Scientist: What surface does the binder cover, and what are we starting from? I have these sequences.

The target, an Smr domain-containing protein from Bacillota: MVAAVNLEAGMPTVEIALRRLELGLSDARMRHAAAVRLIHGYGSSGRGGAIHDGVHSHLARMKSQGKIREFVPGEEFSPFSQQARNALALCPELSRDRDFARENRGVTLVVL

The starting nanobody: EVQLVESGGGLVQAGGSLRLSCVASGIDIRNNYMAWYRQPPGNERDWVATIRGDRTAYADSVKGRFTVSRDNAKNTLYLQMNSLEPEDTATYYCWDFDNGIWGQGTLVTVSS

Modelled complex:
Amino acid sequence: MVAAVNLEAGMPTVEIALRRLELGLSDARMRHAAAVRLIHGYGSSGRGGAIHDGVHSHLARMKSQGKIREFVPGEEFSPFSQQARNALALCPELSRDRDFARENRGVTLVVL
Amino acid sequence: EVQLVESGGGLVQAGGSLRLSCVASGIDIRNNYMAWYRQPPGNERDWVATIRGDRTAYADSVKGRFTVSRDNAKNTLYLQMNSLEPEDTATYYCWDFDNGIWGQGTLVTVSS
């Protein structure tokens, strides 16, 4: 089960988006989701991917702390990427996800 | 029944060459993300190469020596292995990312 979490609604600051990320991951864990699709957007607001970059930095830190097993930027979400291959090994159903191999910079997949 | 069957493994001296085949039945692999993995004795499976369409990617340890290809008419994936080294000794597996299916493996032993 891949849960979805919208981080970009209402054009939030990066700080607000990251709080939504934390709450969304906590809720997904409580619901026993295997993975989460984070919807954060990219580049369309004229500020480029500030939320995108902030989300990725935050997830990298969470992974190093063991709080998530893996994450995959949507632009890297194909078997040509090591992060994607790691995620697919942990959660094979991601190969059937709507964003698989779409290079969608506006989303990031997280394996809990 | 969907099945991937590897063949072509065997004993070869260092510096030699070998071509592995992976015949798919029950599925059409023409548009799938296909890969070769290998499992050295006593170790985990390591990624070797991925192919989809004309695009390929290789692990650093095999670049320039191994070539992944396929024959769509025969529904078959190939791995041409040249300049083999003892460190290439492993069971080689074919993997279909789209269907989440492993082959049964073929053993390659490279003697010094």

Colleague: It covers a patch of loops and helices. The target's Pro79 and Phe80 form a hydrophobic loop, met by the binder's Tyr33 in CDR1, several CDR2 residues and Phe97 in CDR3. The binder's framework Trp47 rests against the target's Arg85 in a neighboring helix. Numbering is sequential along each chain, not by an antibody scheme. All structures and binding effects here are computed, not measured.

Scientist: Call the best design so far the template. What does the first trial, D54E in CDR2, do?

Colleague: Predicted binding is essentially unchanged, so the template stays. Neither aspartate nor the longer glutamate makes a lasting contact with the target.

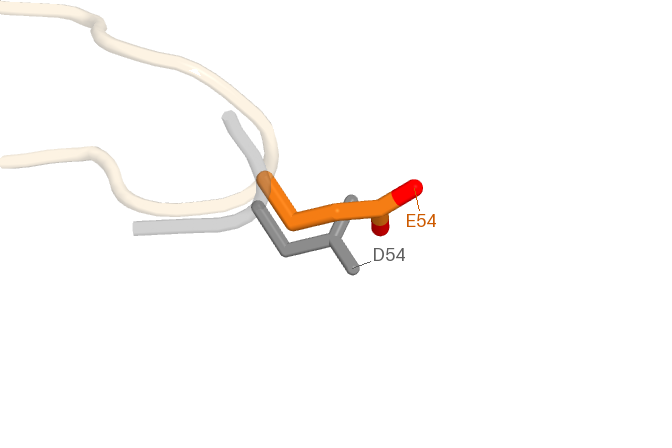
D54E, with the old side chain gray and the new one orange; target residues, blue in close-ups, are too distant to appear. The close-ups each come from a single predicted structure, whose polar contacts are dashed; the text goes by what most predictions agree on, which may be fewer bonds.

Scientist: And T50D, also in CDR2?

Colleague: It ranks far worse. The binder's Thr50 hydrogen-bonds to the backbone of the target's Pro79 and lies against both that proline and Phe80. With aspartate, the binder cannot be placed reliably. A charge is probably costly to bury against such a nonpolar loop.

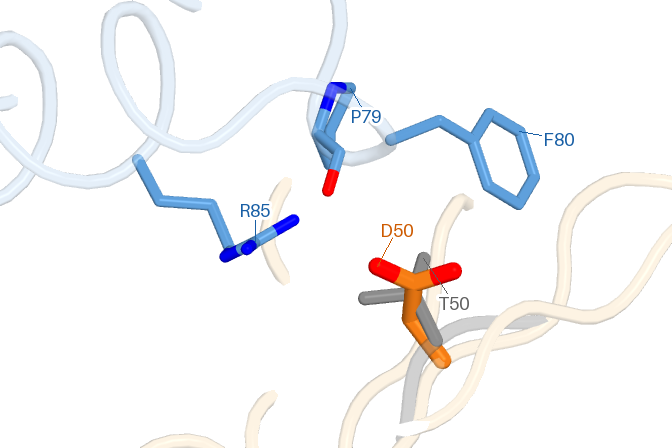
T50D laid onto the earlier design's pose, with target Pro79, Phe80 and Arg85.

Scientist: What about R55G in the same CDR?

Colleague: That is a large predicted loss. The binder's Arg55 leans on the target's Phe80, and the glycine variant has no dependable pose. Removing the whole side chain may both sacrifice contact and make the loop too flexible.

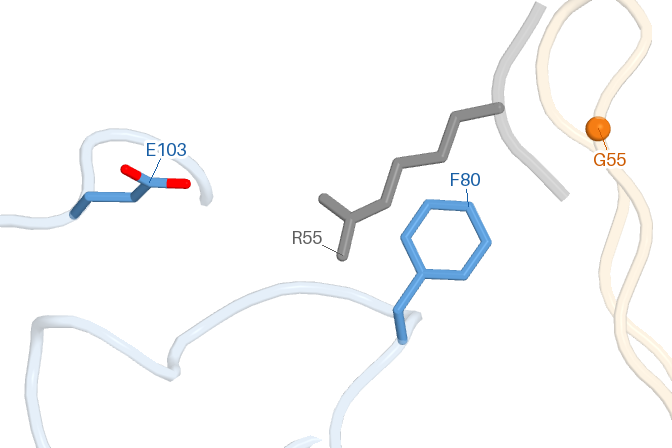
R55G, with target Phe80 and Glu103.

Scientist: How does R55I compare with the template?

Colleague: It ranks about the same and is not kept. Isoleucine also touches the target's Phe80, while the binder's Tyr33 picks up the target's Ser78. This suggests that position 55 can do without a positive charge.

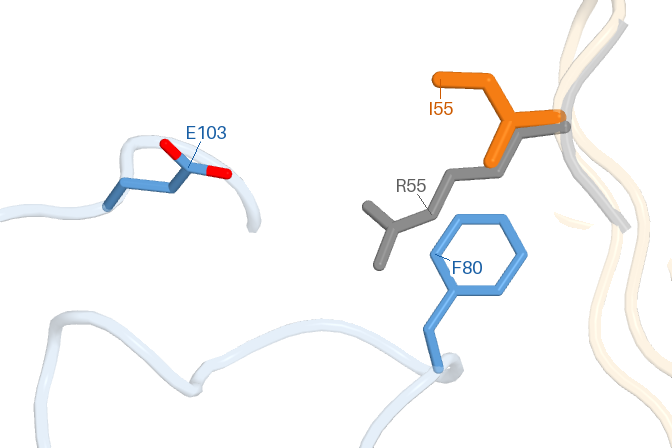
R55I, with target Phe80 and Glu103.

Scientist: And R55F?

Colleague: The modelled interface deteriorates sharply. Arginine's contact with the target's Phe80 gives way to an uncertain placement, so there are no new contacts to read. Perhaps a broad, rigid ring cannot fit where an aliphatic chain can.

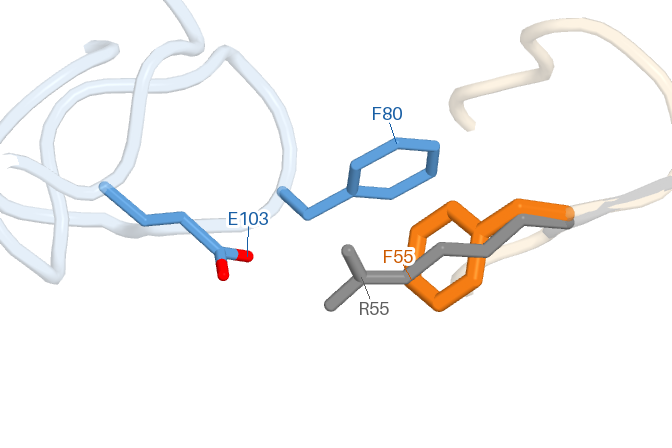
R55F laid onto the earlier design's pose, with target Phe80 and Glu103.

Scientist: Moving to CDR3, what happens with N99W?

Colleague: Predicted binding holds level, and asparagine stays. Both side chains only graze the target's Arg96, so the added bulk finds little to work with.

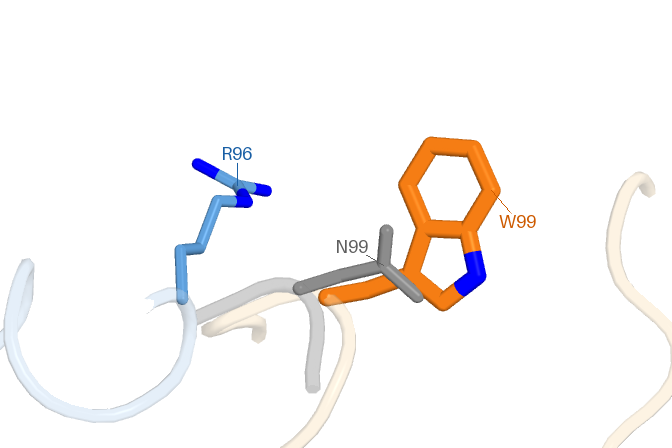
N99W, with target Arg96.

Scientist: What does the replacement R52F do in CDR2?

Colleague: It is computed to be strongly unfavorable. The binder's Arg52 lies against the target's Phe80, whereas phenylalanine yields no trustworthy complex. Arginine offers an aromatic ring both a flexible chain and a flat cationic group, which a second ring may be unable to imitate.

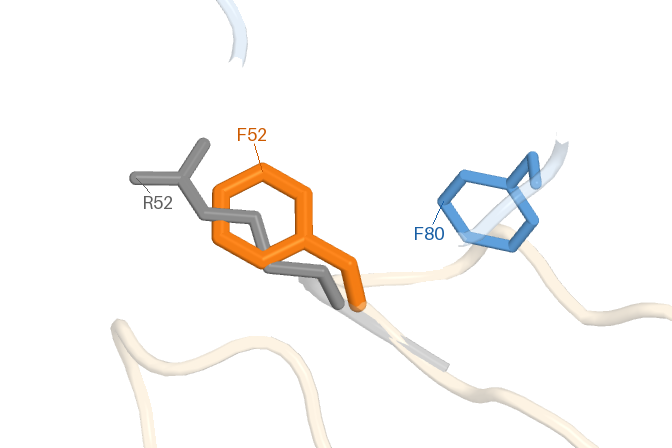
R52F, with target Phe80.

Scientist: And F97L in CDR3?

Colleague: Predicted binding is reduced. The binder's Phe97 sits against the target's Pro79, Arg85 and Leu88, and its backbone hydrogen-bonds to the target's Ser95. With leucine the pose shifts, leaving it just brushing the target's Ala101 and Arg102. The binder gains hydrogen bonds from Tyr37 to the target's Ser95 backbone and from its Arg45 backbone to the target's Arg96, but its Thr50 loses the bond to the target's Pro79. The ring seems to hold the binder in register.

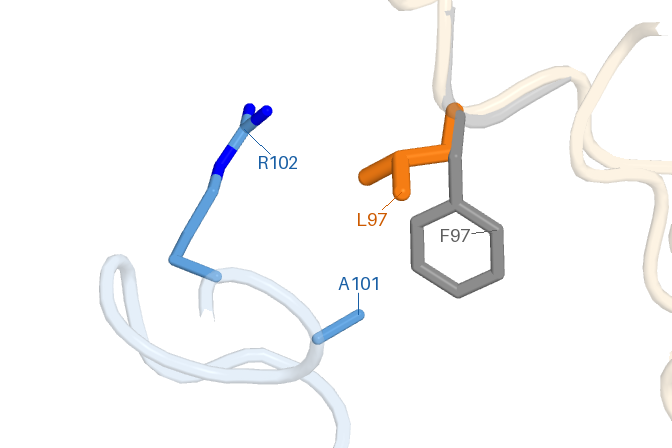
F97L, with the old binder laid onto the new pose and target Ala101 and Arg102 drawn.

Scientist: How does A57K/D98E fare, spanning CDR2 and CDR3?

Colleague: It ranks better and becomes the template. Like alanine, the binder's Lys57 touches the target's Phe80, but it also reaches that residue's backbone with a hydrogen bond. At binder position 98, faint contact with the target's Ser95 and Arg96 becomes faint contact with its Phe100. The binder's Tyr33 also gains the target's Ser78. The hydrogen bond is a plausible contributor, but neither replacement is tested alone.

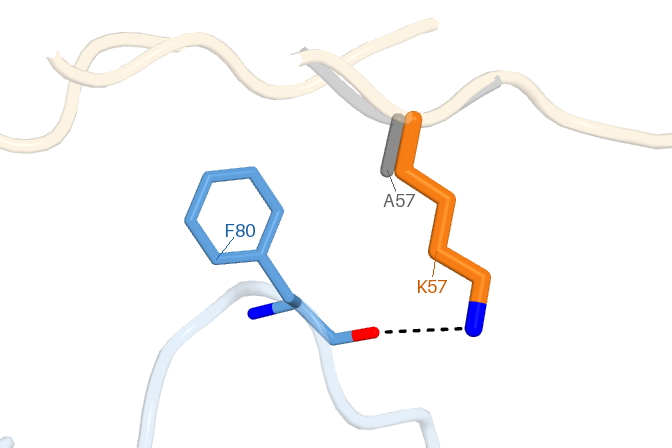
A57K, with target Phe80.

Scientist: What about Y33F in CDR1?

Colleague: This is a predicted gain, and it is carried forward. Both rings contact the target's Ser78, Pro79, Phe80, Phe100 and Ala101, and the binder's Lys57 actually loses its hydrogen bond, so the contacts don't explain the result. Possibly this largely nonpolar site prefers a ring with no hydroxyl to bury.

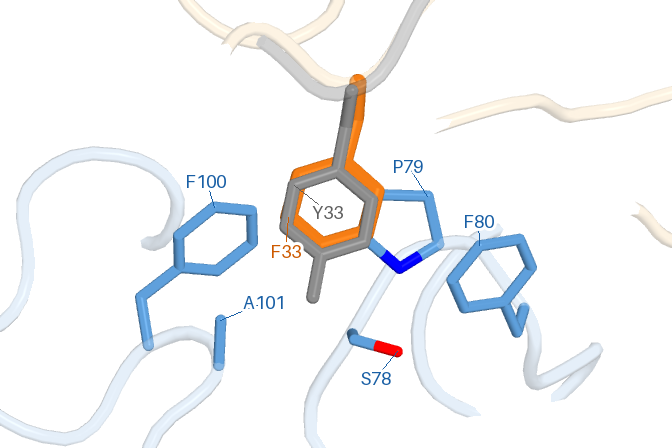
Y33F, with target Ser78, Pro79, Phe80, Phe100 and Ala101.

Scientist: What does R55K do in this template's CDR2?

Colleague: It is computed to be about neutral, so arginine remains. Here the binder's Arg55 touches the target's Phe80 and forms a salt bridge with its Glu103. Lysine keeps only the ring contact, which suggests that the bridge adds little.

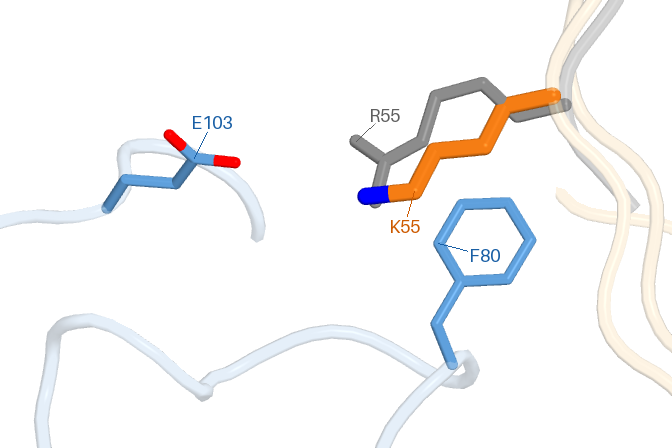
R55K, with target Phe80 and Glu103.

Scientist: And G100I in CDR3?

Colleague: The modelled interface improves, giving a new template. Glycine has no persistent contact, but the binder's Ile100 settles against the target's helical Pro92, Glu93 and Arg96. The binder's Lys57 also regains its bond to the target's Phe80 backbone. Isoleucine probably helps by covering the proline ring and the hydrocarbon stems of the charged residues.

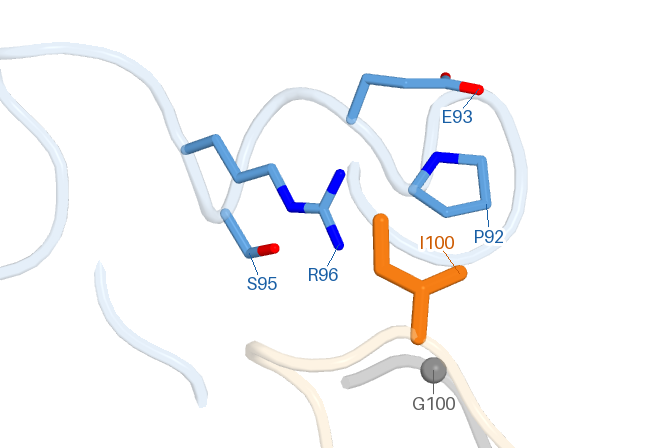
G100I, with target Pro92, Glu93, Ser95 and Arg96.

Scientist: What comes of F33Q/R52W, in CDR1 and CDR2?

Colleague: Predicted binding is greatly reduced, and no reliable pose emerges. The binder gives up both its ring between the target's Pro79 and Phe100 loops and its arginine against the target's Phe80. A polar amide at the first site or a bulky indole at the second could be responsible; this trial cannot separate them.

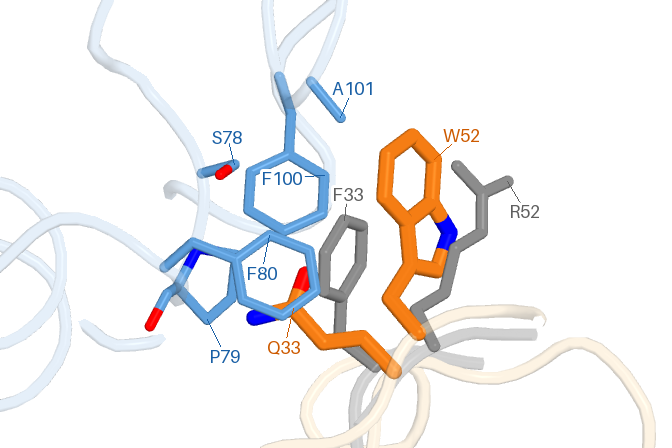
F33Q/R52W laid onto the earlier design's pose, with target Ser78, Pro79, Phe80, Phe100 and Ala101.

Scientist: And F33K on its own?

Colleague: It ranks far worse. The binder's Phe33 spans those target loops, while the lysine variant cannot be positioned with any certainty. A flexible, charged chain is presumably a poor match for their hydrophobic residues.

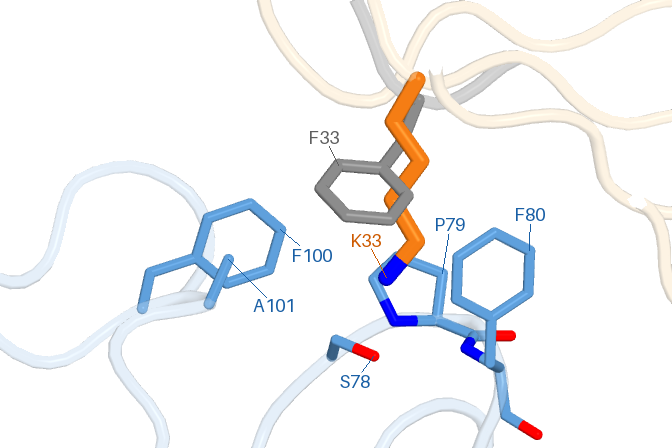
F33K laid onto the earlier design's pose, with target Ser78, Pro79, Phe80, Phe100 and Ala101.

Scientist: How about F33S/F97M, in CDR1 and CDR3?

Colleague: The pair brings a large predicted loss. Of the ring's former target partners, the binder's Ser33 keeps only Pro79. Its Met97 retains the target's Pro79, Arg85 and Leu88 and the backbone bond to Ser95. Elsewhere, binder Tyr37 gains a hydrogen bond to target Arg85 and binder Arg52 reaches target Pro79, while binder Glu98 loses target Phe100. The contacts point toward the small serine, though methionine may share the blame.

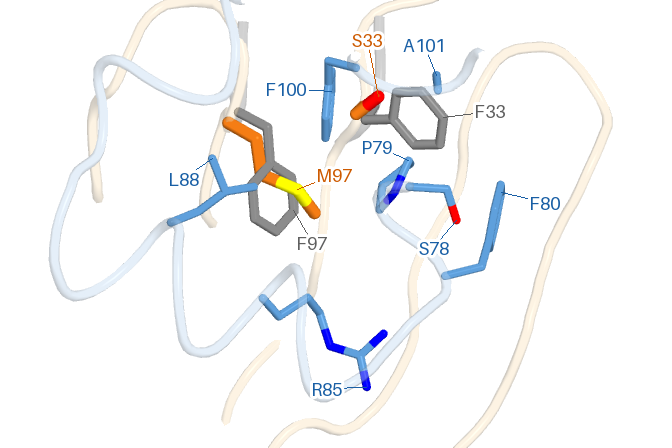
F33S/F97M, with target Ser78, Pro79, Phe80, Arg85, Leu88, Phe100 and Ala101.

Scientist: Back in CDR2, what does R55A do?

Colleague: Predicted binding is about unchanged, and the template stands. Even alanine maintains contact with the target's Phe80. Given glycine's result on the starting design, a methyl group may be enough to preserve that contact or the loop's shape.

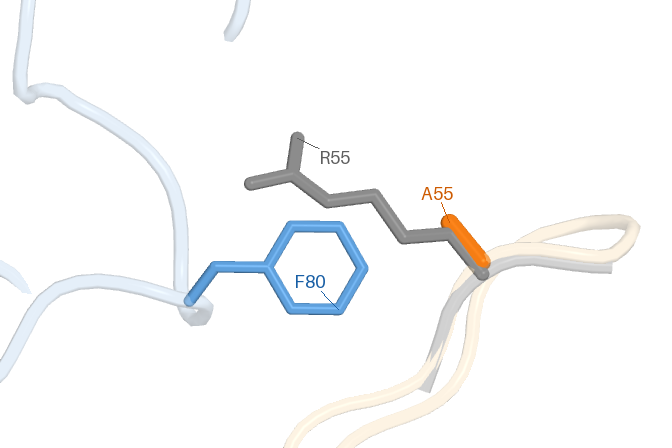
R55A, with target Phe80.

Scientist: And R55K, with the binder's Ile100 now present?

Colleague: It ranks level with the template and is not adopted. Lysine rests on the target's Phe80 as arginine does, consistent with an aliphatic contact being sufficient.

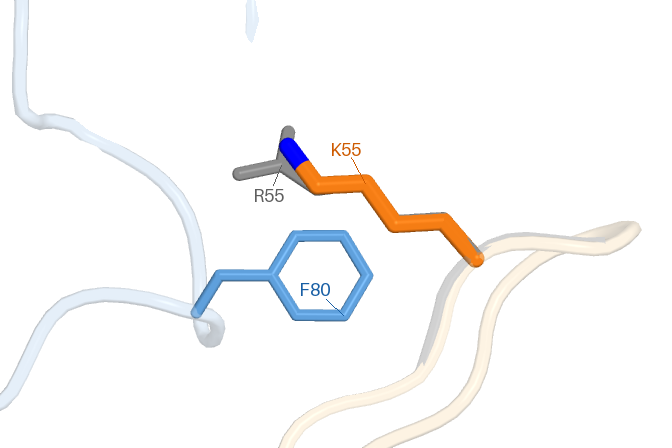
R55K, with target Phe80.

Scientist: Which design comes out best overall?

Colleague: The one carrying Y33F/A57K/D98E/G100I. It ranks far better than the start, and its interface is predicted with confidence.

Its sequence is: EVQLVESGGGLVQAGGSLRLSCVASGIDIRNNFMAWYRQPPGNERDWVATIRGDRTKYADSVKGRFTVSRDNAKNTLYLQMNSLEPEDTATYYCWDFENIIWGQGTLVTVSS

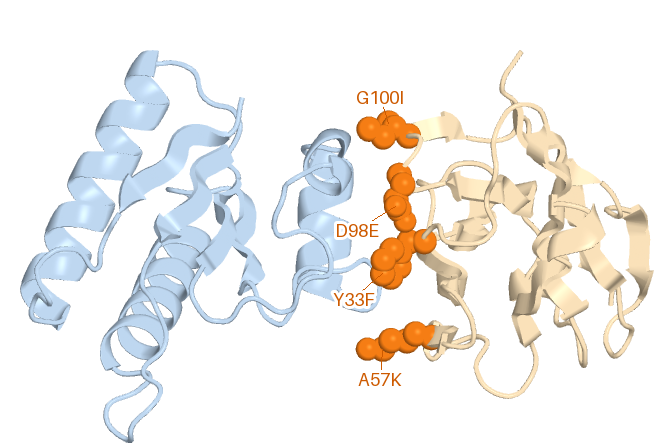
The whole final complex, with the target pale blue, the binder pale orange and the side chains that differ from the start as orange spheres.

Scientist: So what does this target want from a binder?

Colleague: The predictions favor phenylalanine at binder positions 33 and 97, the first spanning the target's hydrophobic loops and the second meeting its Pro79, Arg85 and Leu88. Around the target's Phe80, they favor the binder's small, neutral Thr50, with its hydrogen bond, and its Arg52. The binder's Lys57 and Glu98 are favored as a pair, and its hydrophobic Ile100 extends coverage onto the target's Pro92, Glu93 and Arg96. Its Trp47 also contacts the target but is never varied.

Binder position 55 accepts arginine, lysine, isoleucine or alanine, but the predictions argue against glycine or phenylalanine there. They also disfavor lysine at 33, aspartate at 50, phenylalanine at 52 and leucine at 97. Glutamine and serine at 33 are suspect too, though each is seen only alongside another replacement.